# Mutating a nanobody against a redoxin family protein

The target, a redoxin family protein from Myxococcota: MDRLSTLGVRAWSRWLLALTCGGAAACSDGGGAKDAPARSRVDAVQAEAPAAVDLSGFCETLHEPAAAPPVAMPMLRDGSPPDHRGKKRWINVWATWCKPCIEELPRLARWHQELSARSDFDLVFVAADADHDAVAAFAAAHPEVEGTLELRDAGHLDPWVQGLGLAGSAVLPVHIFVGADDRVRCLRSAGVGEADRPAIEQLLVSM

The starting binder, a 113-residue nanobody: DVQLQASGGGSVQAGGSLRLSCVASQNTISNFVAGWYRQVPGSQRERVALILIDGTDYAGSVEGRFTISRDNAKNSIYLQMNNLKPEDSAVYYCRAYGRREYWGQGTQVTVSS

Modelled complex:
């Protein structure tokens, strides 16, 4: 994927000045100047091609780069986290008691593998459980969260994510998108589904 | 708040069986990690068995002898303890664990040689 491909999506090229849609059925891109009742073409043009995703609908908190807070990881059970500095991160805060967290794990693992071709990022799990035994038992059966970090104190979750801009108490899962500058760009206190993939991809590519 | 009531303890001879019960007062226990822990005097509580959202886990010392189960209609969890040994003697506590944790009051199990 190069810069021209991205510009073509956002700005629609000179050919878009002609308003004839490329890529629909019936060769309307290749023969856009030649046919189509104006109404049909207007309808096709107004059924927008994939536009840039509105991240404000995905992120509960979306920070401008200049105002983005540091991720400021709280204390972990096993001390310092692996060194992720200089890399983008997708942090997933989960718990063994969190049904929607567990439900999305295979999707997150698949997306991590697929999206790594387009963005250099780490997928980082942080367990918010109060009980290490529960985390260890779950991780033994679920390789997706092998190597999960664990909060030392579950009571640190809310102050941490509130400092990142979350209003109120966290609802798991919490997704935190961190730029290579160690600053938080997006915070979401809800699960992610297939419809959210374009927003996540845009975040990971652009931050 | 959820309150947990543990029962079913008692004295048995080695090789015997007991079934512990834990009833939650209000909420469905099916949405929690739930389990049994035990404690002998002077030691920390130790995990015996857990019901996770999608599976079970046992301490190695009880695997194959103990079975944890859940009855959602009765909002209860159980611990079937078979082939009991004197080292299984302890106070047994049930726990329901989610964003908050809840403990039962404990029930004594005594296994004599």
């Amino acid at each position: 994927m190069d810069r021209l491909s991205t510009l073509g999506v956002r700005a629609w090229s000179r050919w878009l000045l002609a308003l004839t849609c490329g890529g629909a059925a019936a060769c309307s891109d290749g023969g856009g100047a030649k046919d189509a009742p104006a109404r049909s073409r207007v309808d096709a043009v107004q059924a927008e091609a994939p536009a840039a995703v509105d991240l404000s609908g995905f992120c509960e908190t979306l920070h401008e780069p200049a105002a983005a807070p540091p991720v400021a990881m709280p204390m972990l059970r096993d001390g310092s986290p692996p060194d992720h500095r200089g890399k983008k991160r997708w942090i997933n805060v989960w718990a063994t008691w969190c049904k929607p967290c567990i439900e999305e794990l295979p999707r997150l693992a698949r997306w991590h593998q697929e999206l790594s071709a387009r963005s250099d990022f780490d997928l980082v799990f942080v367990a918010a459980d109060a009980d290490h035994d529960a985390v260890a038992a779950f991780a033994a059966a679920h390789p997706e969260v092998e190597g999960t970090l664990e909060l030392r104190d579950a009571g640190h979750l809310d102050p941490w994510v509130q400092g990142l801009g979350l209003a109120g108490s966290a609802v798991l899962p919490v997704h935190i998108f961190v730029g290579a500058d160690d600053r938080v760009r997006c915070l979401r206190s809800a699960g992610v589904g297939e419809a959210d993939r374009p927003a996540i991809e845009q975040l990971l590519v652009s931050m | 708040d959820v309150q947990l009531q543990a029962s079913g303890g008692g004295s048995v001879q080695a090789g015997g069986s007991l079934r512990l019960s834990c009833v939650a007062s209000q909420n469905t226990i099916s949405n929690f990690v739930a389990g049994w822990y035990r404690q002998v005097p002077g030691s920390q509580r130790e995990r015996v068995a857990l019901i996770l959202i999608d599976g079970t886990d046992y301490a190695g010392s009880v695997e194959g002898r103990f079975t944890i189960s859940r009855d959602n209609a009765k909002n209860s969890i159980y611990l079937q303890m078979n082939n009991l040994k004197p080292e299984d003697s302890a106070v047994y506590y049930c726990r329901a664990y989610g964003r908050r944790e809840y403990w039962g009051q404990g029930t004594q199990v005594t296994v004599s040689s």

The site on the target includes a loop carrying T96 and W97 with K99 just beyond, an acidic stretch containing D129, D131 and D133, and a largely nonpolar helix face formed by A134, A137, F138 and A141. At the start, the binder's CDR1 lies against T96 and W97, CDR2 covers the helix, and CDR3 reaches W97 and the acidic stretch.

Every structure and every effect of a mutation described here is predicted by computer, not measured. Residues are numbered sequentially along each chain, not by an antibody scheme. Each mutant is built from, and compared with, the best design so far, called the incumbent.

## The helix face and its neighboring loops

What does G55V, in CDR2, do?

It ranks far better and becomes the incumbent. Glycine makes no steady contact, whereas valine rests against target A137 and A141. A small hydrophobic side chain plausibly suits this alanine surface, and may also stiffen the loop. Nearby contacts shift too: binder L52 trades target A137 for T96, and the backbone of binder S30 gains a hydrogen bond to target K99.

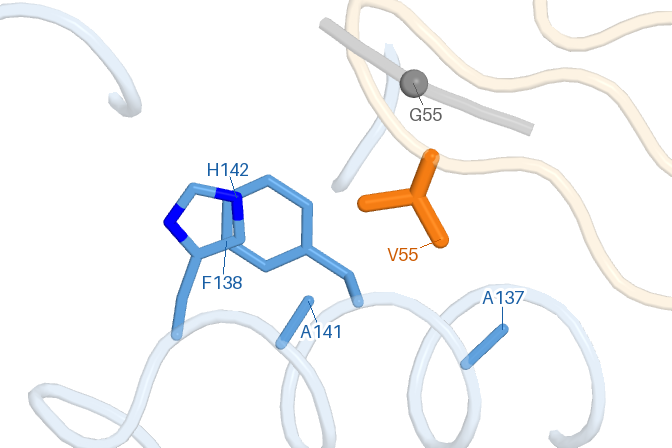
G55V beside target A137 and A141, with the old residue in gray, the new one in orange and target residues in blue. Throughout, dashed lines are the polar contacts of just the one model drawn; a bond that most other predictions lack is treated as absent in the text.

How does N31G+D57G+Y97L+R99K, spanning all three CDRs, fare?

It ranks far worse, with no reliable placement on the target. In the incumbent, binder N31, Y97 and R99 hydrogen-bond to target K99, D129 and the A170 backbone, respectively, while binder D57 touches A137. Glycine and leucine cannot make side-chain hydrogen bonds, which may contribute, but no single mutation can be blamed.

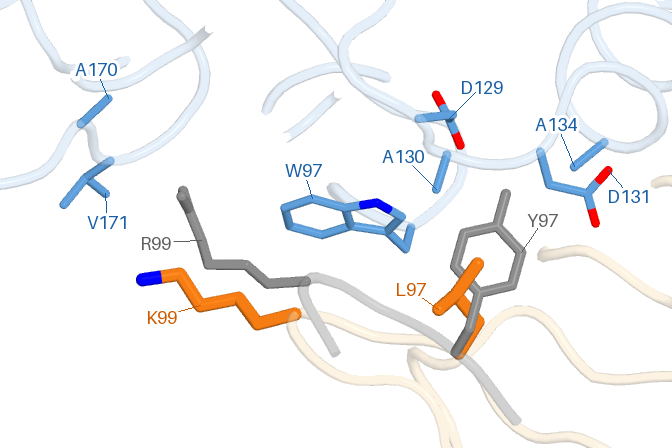
Y97L and R99K laid onto the incumbent's pose, near target W97, D129 and A170.

What follows from L50I+L52D+D54G+D57N, all in CDR2?

Predicted affinity decreases sharply, and the binding position becomes uncertain. Binder L50 normally meets target D133 and A134, while L52 sits among target T96, A134 and F138. Burying an aspartate there is probably costly. D54G also removes the side chain that hydrogen-bonds to target H142, so several causes are possible.

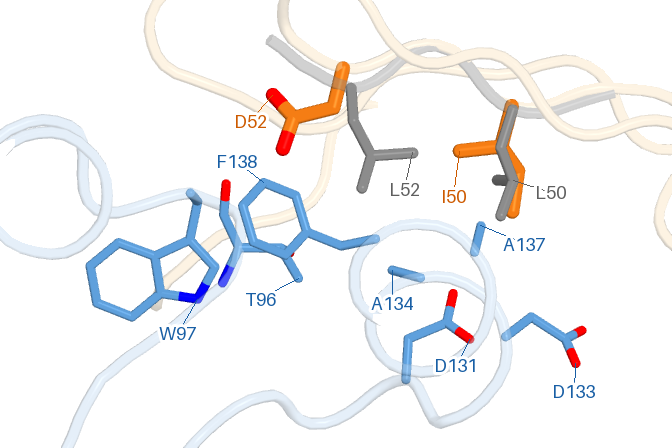
L52D and L50I laid onto the incumbent's pose, near target T96, A134 and F138.

## Around target D131 and W97

What is the effect of R95Y, at the base of CDR3?

It is predicted to impair binding severely, and no dependable complex emerges. Binder R95 forms a salt bridge with target D131. Tyrosine has no positive charge, and in this background it apparently cannot make up for that pairing.

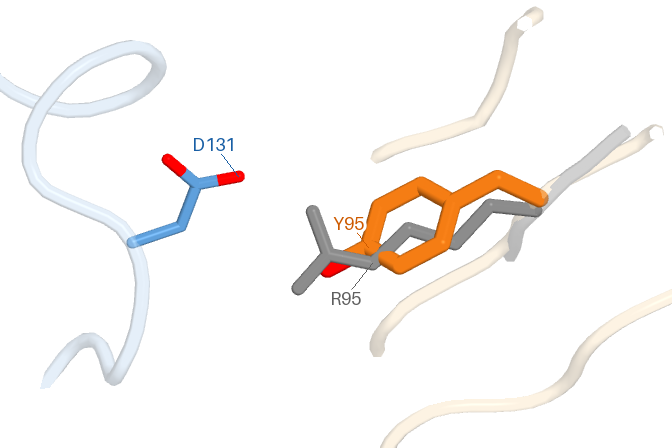
R95Y laid onto the incumbent's pose, beside target D131.

Where does V33W, in CDR1, rank?

It ranks far worse, without a trustworthy pose. The valine fits against target T96 and W97, and the likely difficulty is that a bulky indole has no room there.

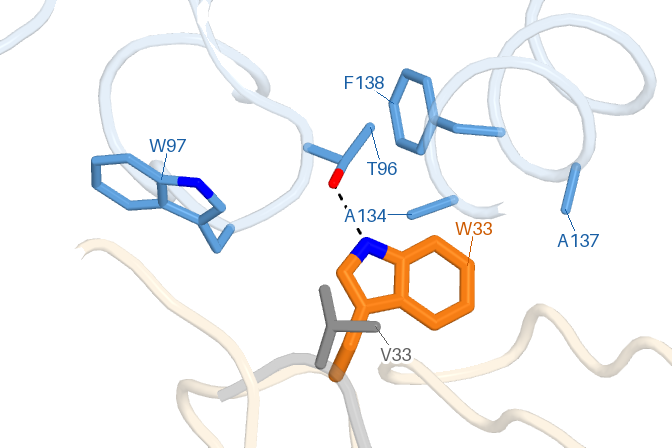
V33W with target T96, W97 and A134.

What happens with L52K+V55E+Y97K+G98S, in CDR2 and CDR3?

Predicted affinity decreases greatly, leaving the arrangement unresolved. Charges replace binder L52 and V55 on the nonpolar helix face, and binder Y97 loses the ring that lies against target W97. Serine might also disturb the backbone hydrogen bond from binder G98 to that tryptophan. These possibilities cannot be separated.

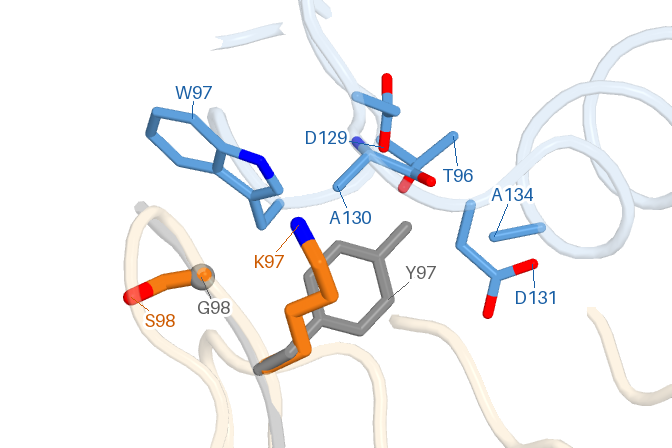
Y97K and G98S laid onto the incumbent's pose, near target W97, D129 and D131.

How does S30T+L52I+V55T+Y97R, touching each CDR, compare?

It ranks far worse and cannot be placed with confidence. The first three mutations are chemically modest, though they alter residues contacting target K99 and the helix. Arginine at binder position 97 might seem suited to target D129 and D131, but any charge attraction fails to carry this combination.

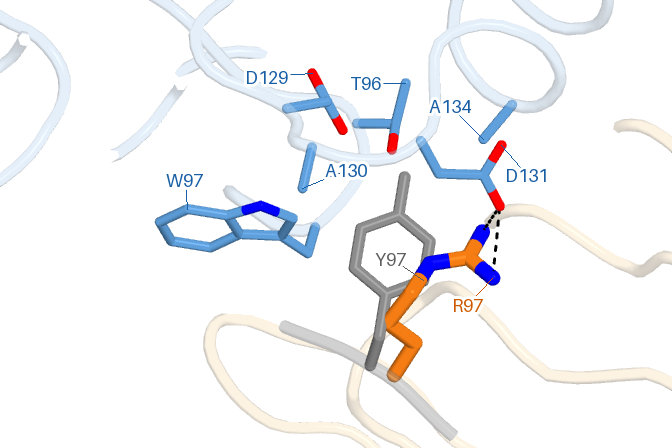
Y97R with target W97, D129 and D131.

What does V33S do in CDR1?

Its rank is about the same, so the incumbent keeps valine. Serine exchanges packing against target T96 and W97 for a hydrogen bond to T96, and binder I53 gains contact with W97. Taken with V33W, this suggests that size matters more than polarity here.

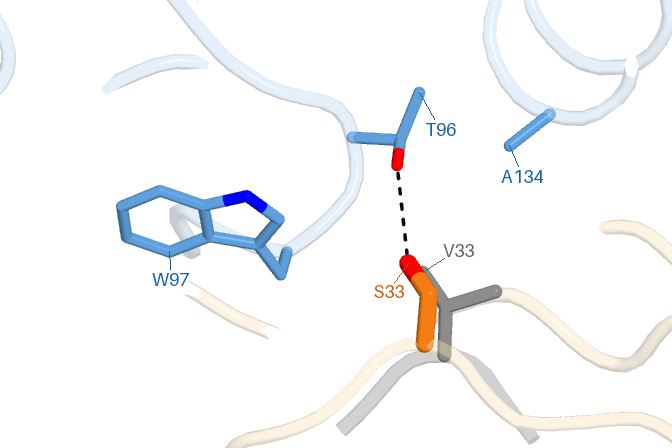
V33S with target T96, W97 and A134.

What comes of V33I+L50G+L52K+R95K, across the three CDRs?

The set is predicted to impair binding greatly, with no convincing pose. Glycine removes the binder side chain facing target D133 and A134, L52K brings charge toward target F138, and R95K changes the partner of target D131. Any of these, or the extra bulk of V33I, could contribute.

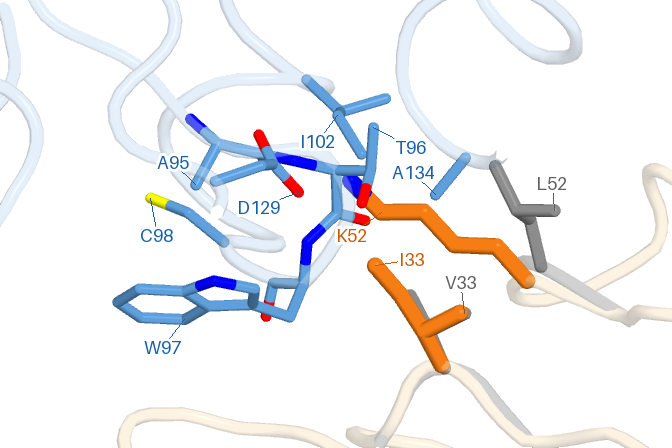
L52K and V33I laid onto the incumbent's pose, near target T96, W97 and A134.

How does S30E+A34L+R95Y+Y97Q, in CDR1 and CDR3, fare?

It ranks better, and all four mutations join G55V in the new incumbent. Binder Y95 replaces the salt bridge to target D131 with packing and a hydrogen bond. Binder Q97 still touches target W97 and hydrogen-bonds to D129, and it adds bonds to the backbone of A130 and D131. Binder E30 and L34 make no steady target contact.

Elsewhere, framework Y37 gains a hydrogen bond to target D133, binder E101 reaches A130, and binder V33 shifts to A134, while CDR1 loses its hydrogen bonds to target K99. Since R95Y alone ranks far worse, its effect evidently depends on its companions. Perhaps the slimmer glutamine makes room for the tyrosine, but no mutant isolates that pair.

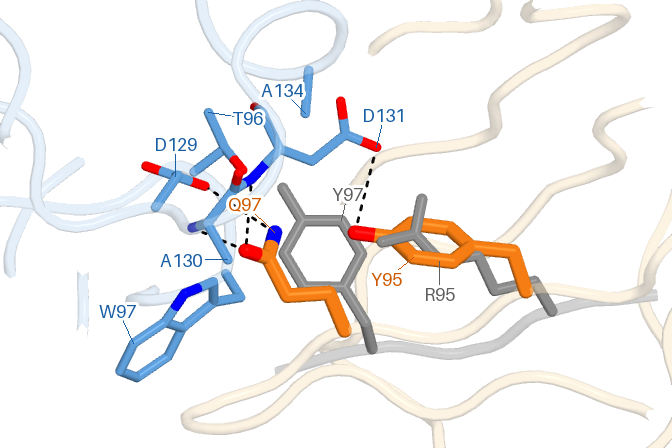
Y97Q and R95Y with target W97, D129, A130 and D131.

What results from V33W+I53W+D54M+Q97Y, involving every CDR?

Predicted affinity decreases steeply, and no pose is well supported. Tryptophans may crowd binder position 33, by target A134, and position 53, by target W97 and K99. The mutant also replaces the side chains bonded to target H142 and the D129 loop. With V33W already unfavorable alone, this says little about restoring tyrosine.

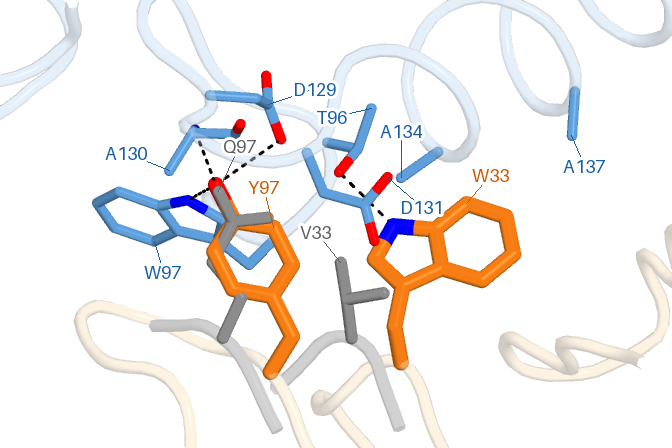
Q97Y and V33W with target W97, D129, D131 and A134.

What is the effect of N31D, in CDR1?

Predicted affinity is essentially unchanged, and the mutation is not kept. Either side chain rests against target K99, and binder V55 picks up contact with F138. No salt bridge to the lysine appears, which may be why the new charge brings no benefit.

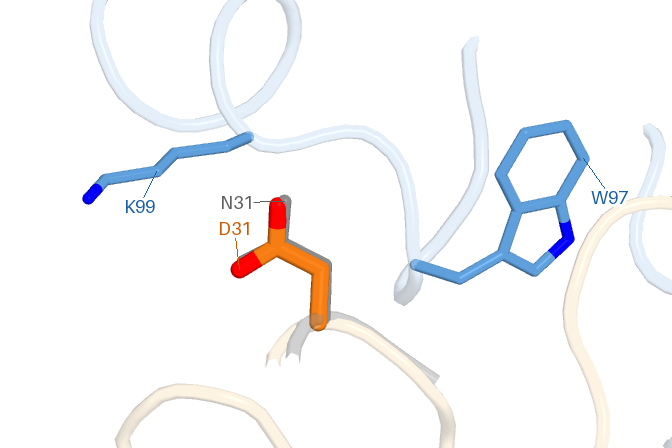
N31D with target W97 and K99.

Where does Q97R, in CDR3, rank?

It ranks far worse, and its position on the target is uncertain. The glutamine amide can both donate and accept hydrogen bonds at target D129, A130 and D131. Arginine is longer and only donates, so fit seems to matter more here than opposite charge.

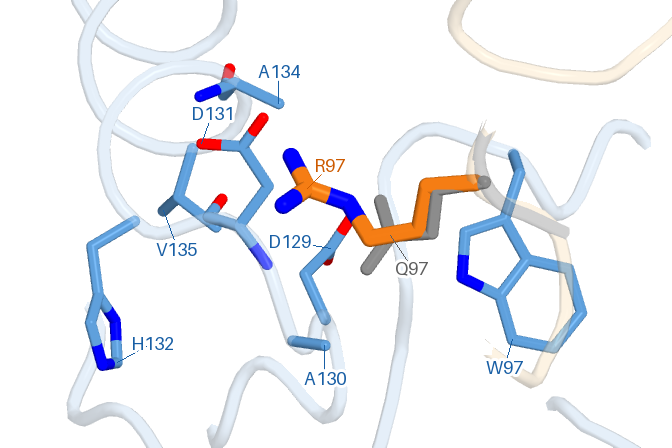
Q97R laid onto the incumbent's pose, near target D129, A130 and D131.

## The CDR2 and CDR3 flanks

What does L50F+D57M+G98S+R99T do?

It is predicted to impair binding heavily and yields no reliable complex. Phenylalanine adds bulk by target D133 and A134, and methionine changes the contact with A137. In CDR3, serine may restrict the backbone, while threonine probably cannot span target W97 and A170 as binder R99 does. The individual costs are unknown.

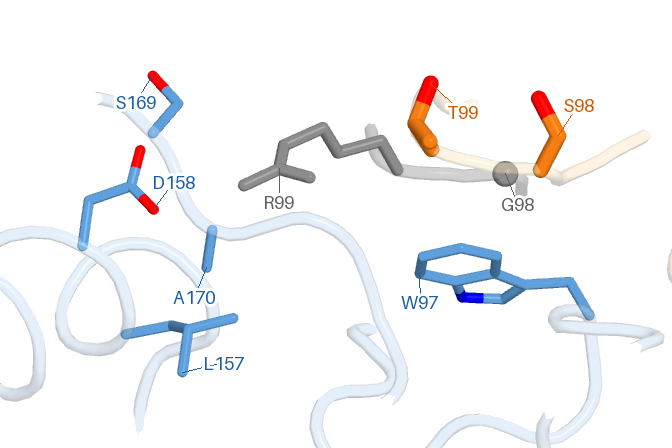
R99T and G98S with target W97, D158 and A170.

How does D57E, in CDR2, compare?

It ranks far worse. Glutamate is only one methylene longer and still touches target A137, although the hydrogen bond from binder Y37 to target D133 disappears. Earlier incumbents also lack that bond, so the contacts do not readily explain so large a drop.

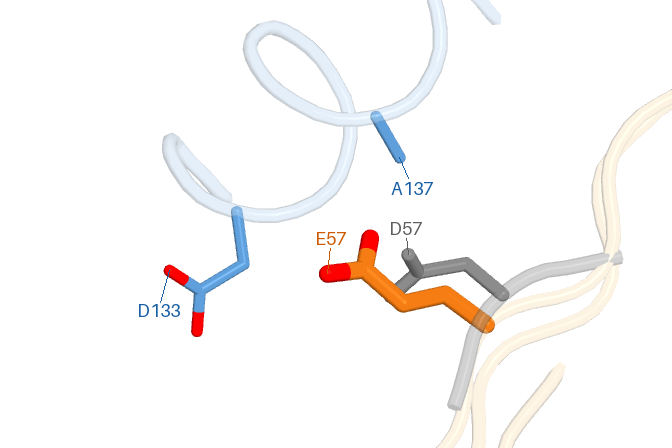
D57E with target D133 and A137.

What follows from N31Y+L52M+D54H+G98I, spread over the CDRs?

Predicted affinity decreases markedly, with no settled pose. The original residues contact target K99, F138, H142 and W97, respectively. Branched isoleucine may distort the backbone at binder position 98, though the other mutations could matter as much.

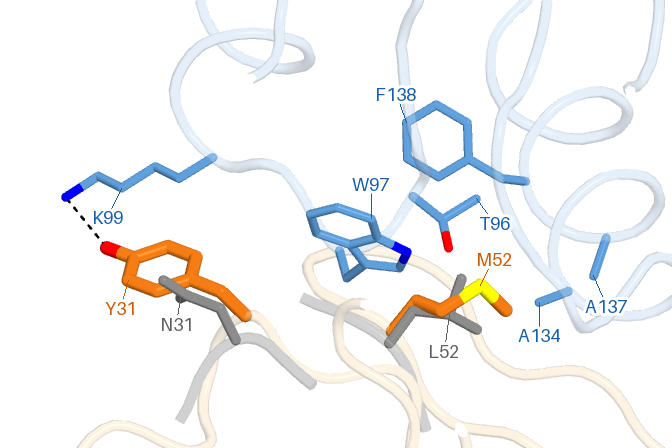
L52M and N31Y with target T96, K99 and F138.

What happens with L50D+D57M+R99L+E101L, in CDR2 and CDR3?

It ranks far worse, and the nanobody is modelled in a different pose. Binder D50 forms a salt bridge with target R152 but lies near the like-charged D153, which binder M57 also touches. Binder L99 and L101 meet target V71 and M75. Repulsion between binder D50 and target D133 may disfavor the original site, and new contacts elsewhere need not mean a better design.

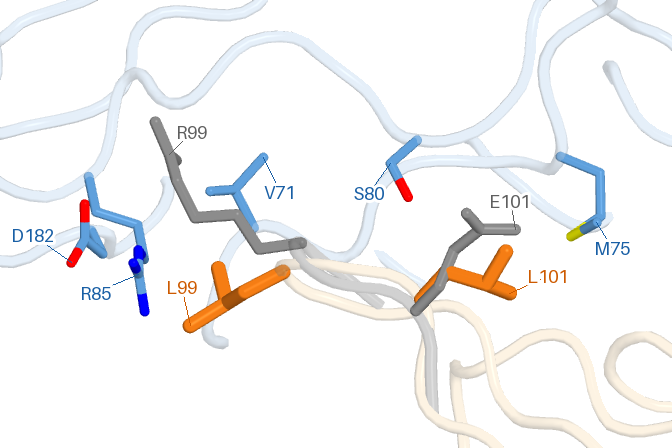
R99L and E101L near target V71 and M75, with the incumbent laid onto the mutant's pose.

## The whole interface

The best design is S30E+A34L+G55V+R95Y+Y97Q, which ranks far better than the start: DVQLQASGGGSVQAGGSLRLSCVASQNTIENFVLGWYRQVPGSQRERVALILIDVTDYAGSVEGRFTISRDNAKNSIYLQMNNLKPEDSAVYYCYAQGRREYWGQGTQVTVSS

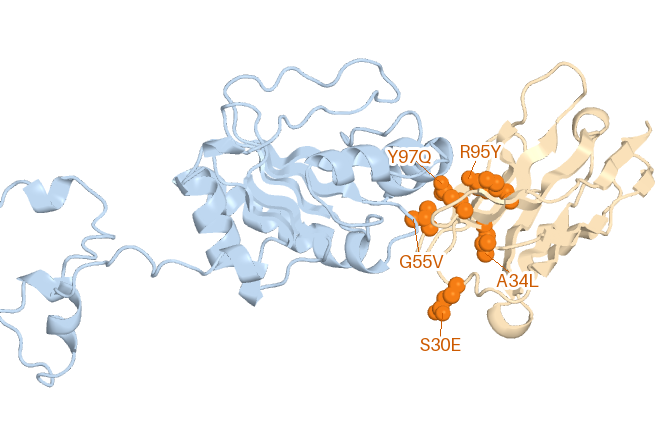
The final complex, with the target in pale blue, the binder in pale orange and side chains that differ from the start as orange spheres.

On the target's helix face, the predictions favor moderately sized hydrophobic residues: binder L50, L52 and V55. G55V is the only gain traced to a single mutation, although the valine is not among the final design's steady contacts. Alongside these, binder D54 hydrogen-bonds to target H142, and binder position 57 prefers aspartate to glutamate.

At the acidic stretch, they favor neutral hydrogen-bonding side chains: binder Y37, Y95 and Q97, with Y95 supported only together with its companion mutations. Around target W97, the best design retains binder I53, G98 and R99, and a small residue at position 33.

The predictions argue against tryptophan at binder position 33, arginine at 97 and R95Y on its own. Less certainly, because the evidence comes from combined mutations, they also disfavor charges at binder positions 50, 52 and 55 and any replacement of G98.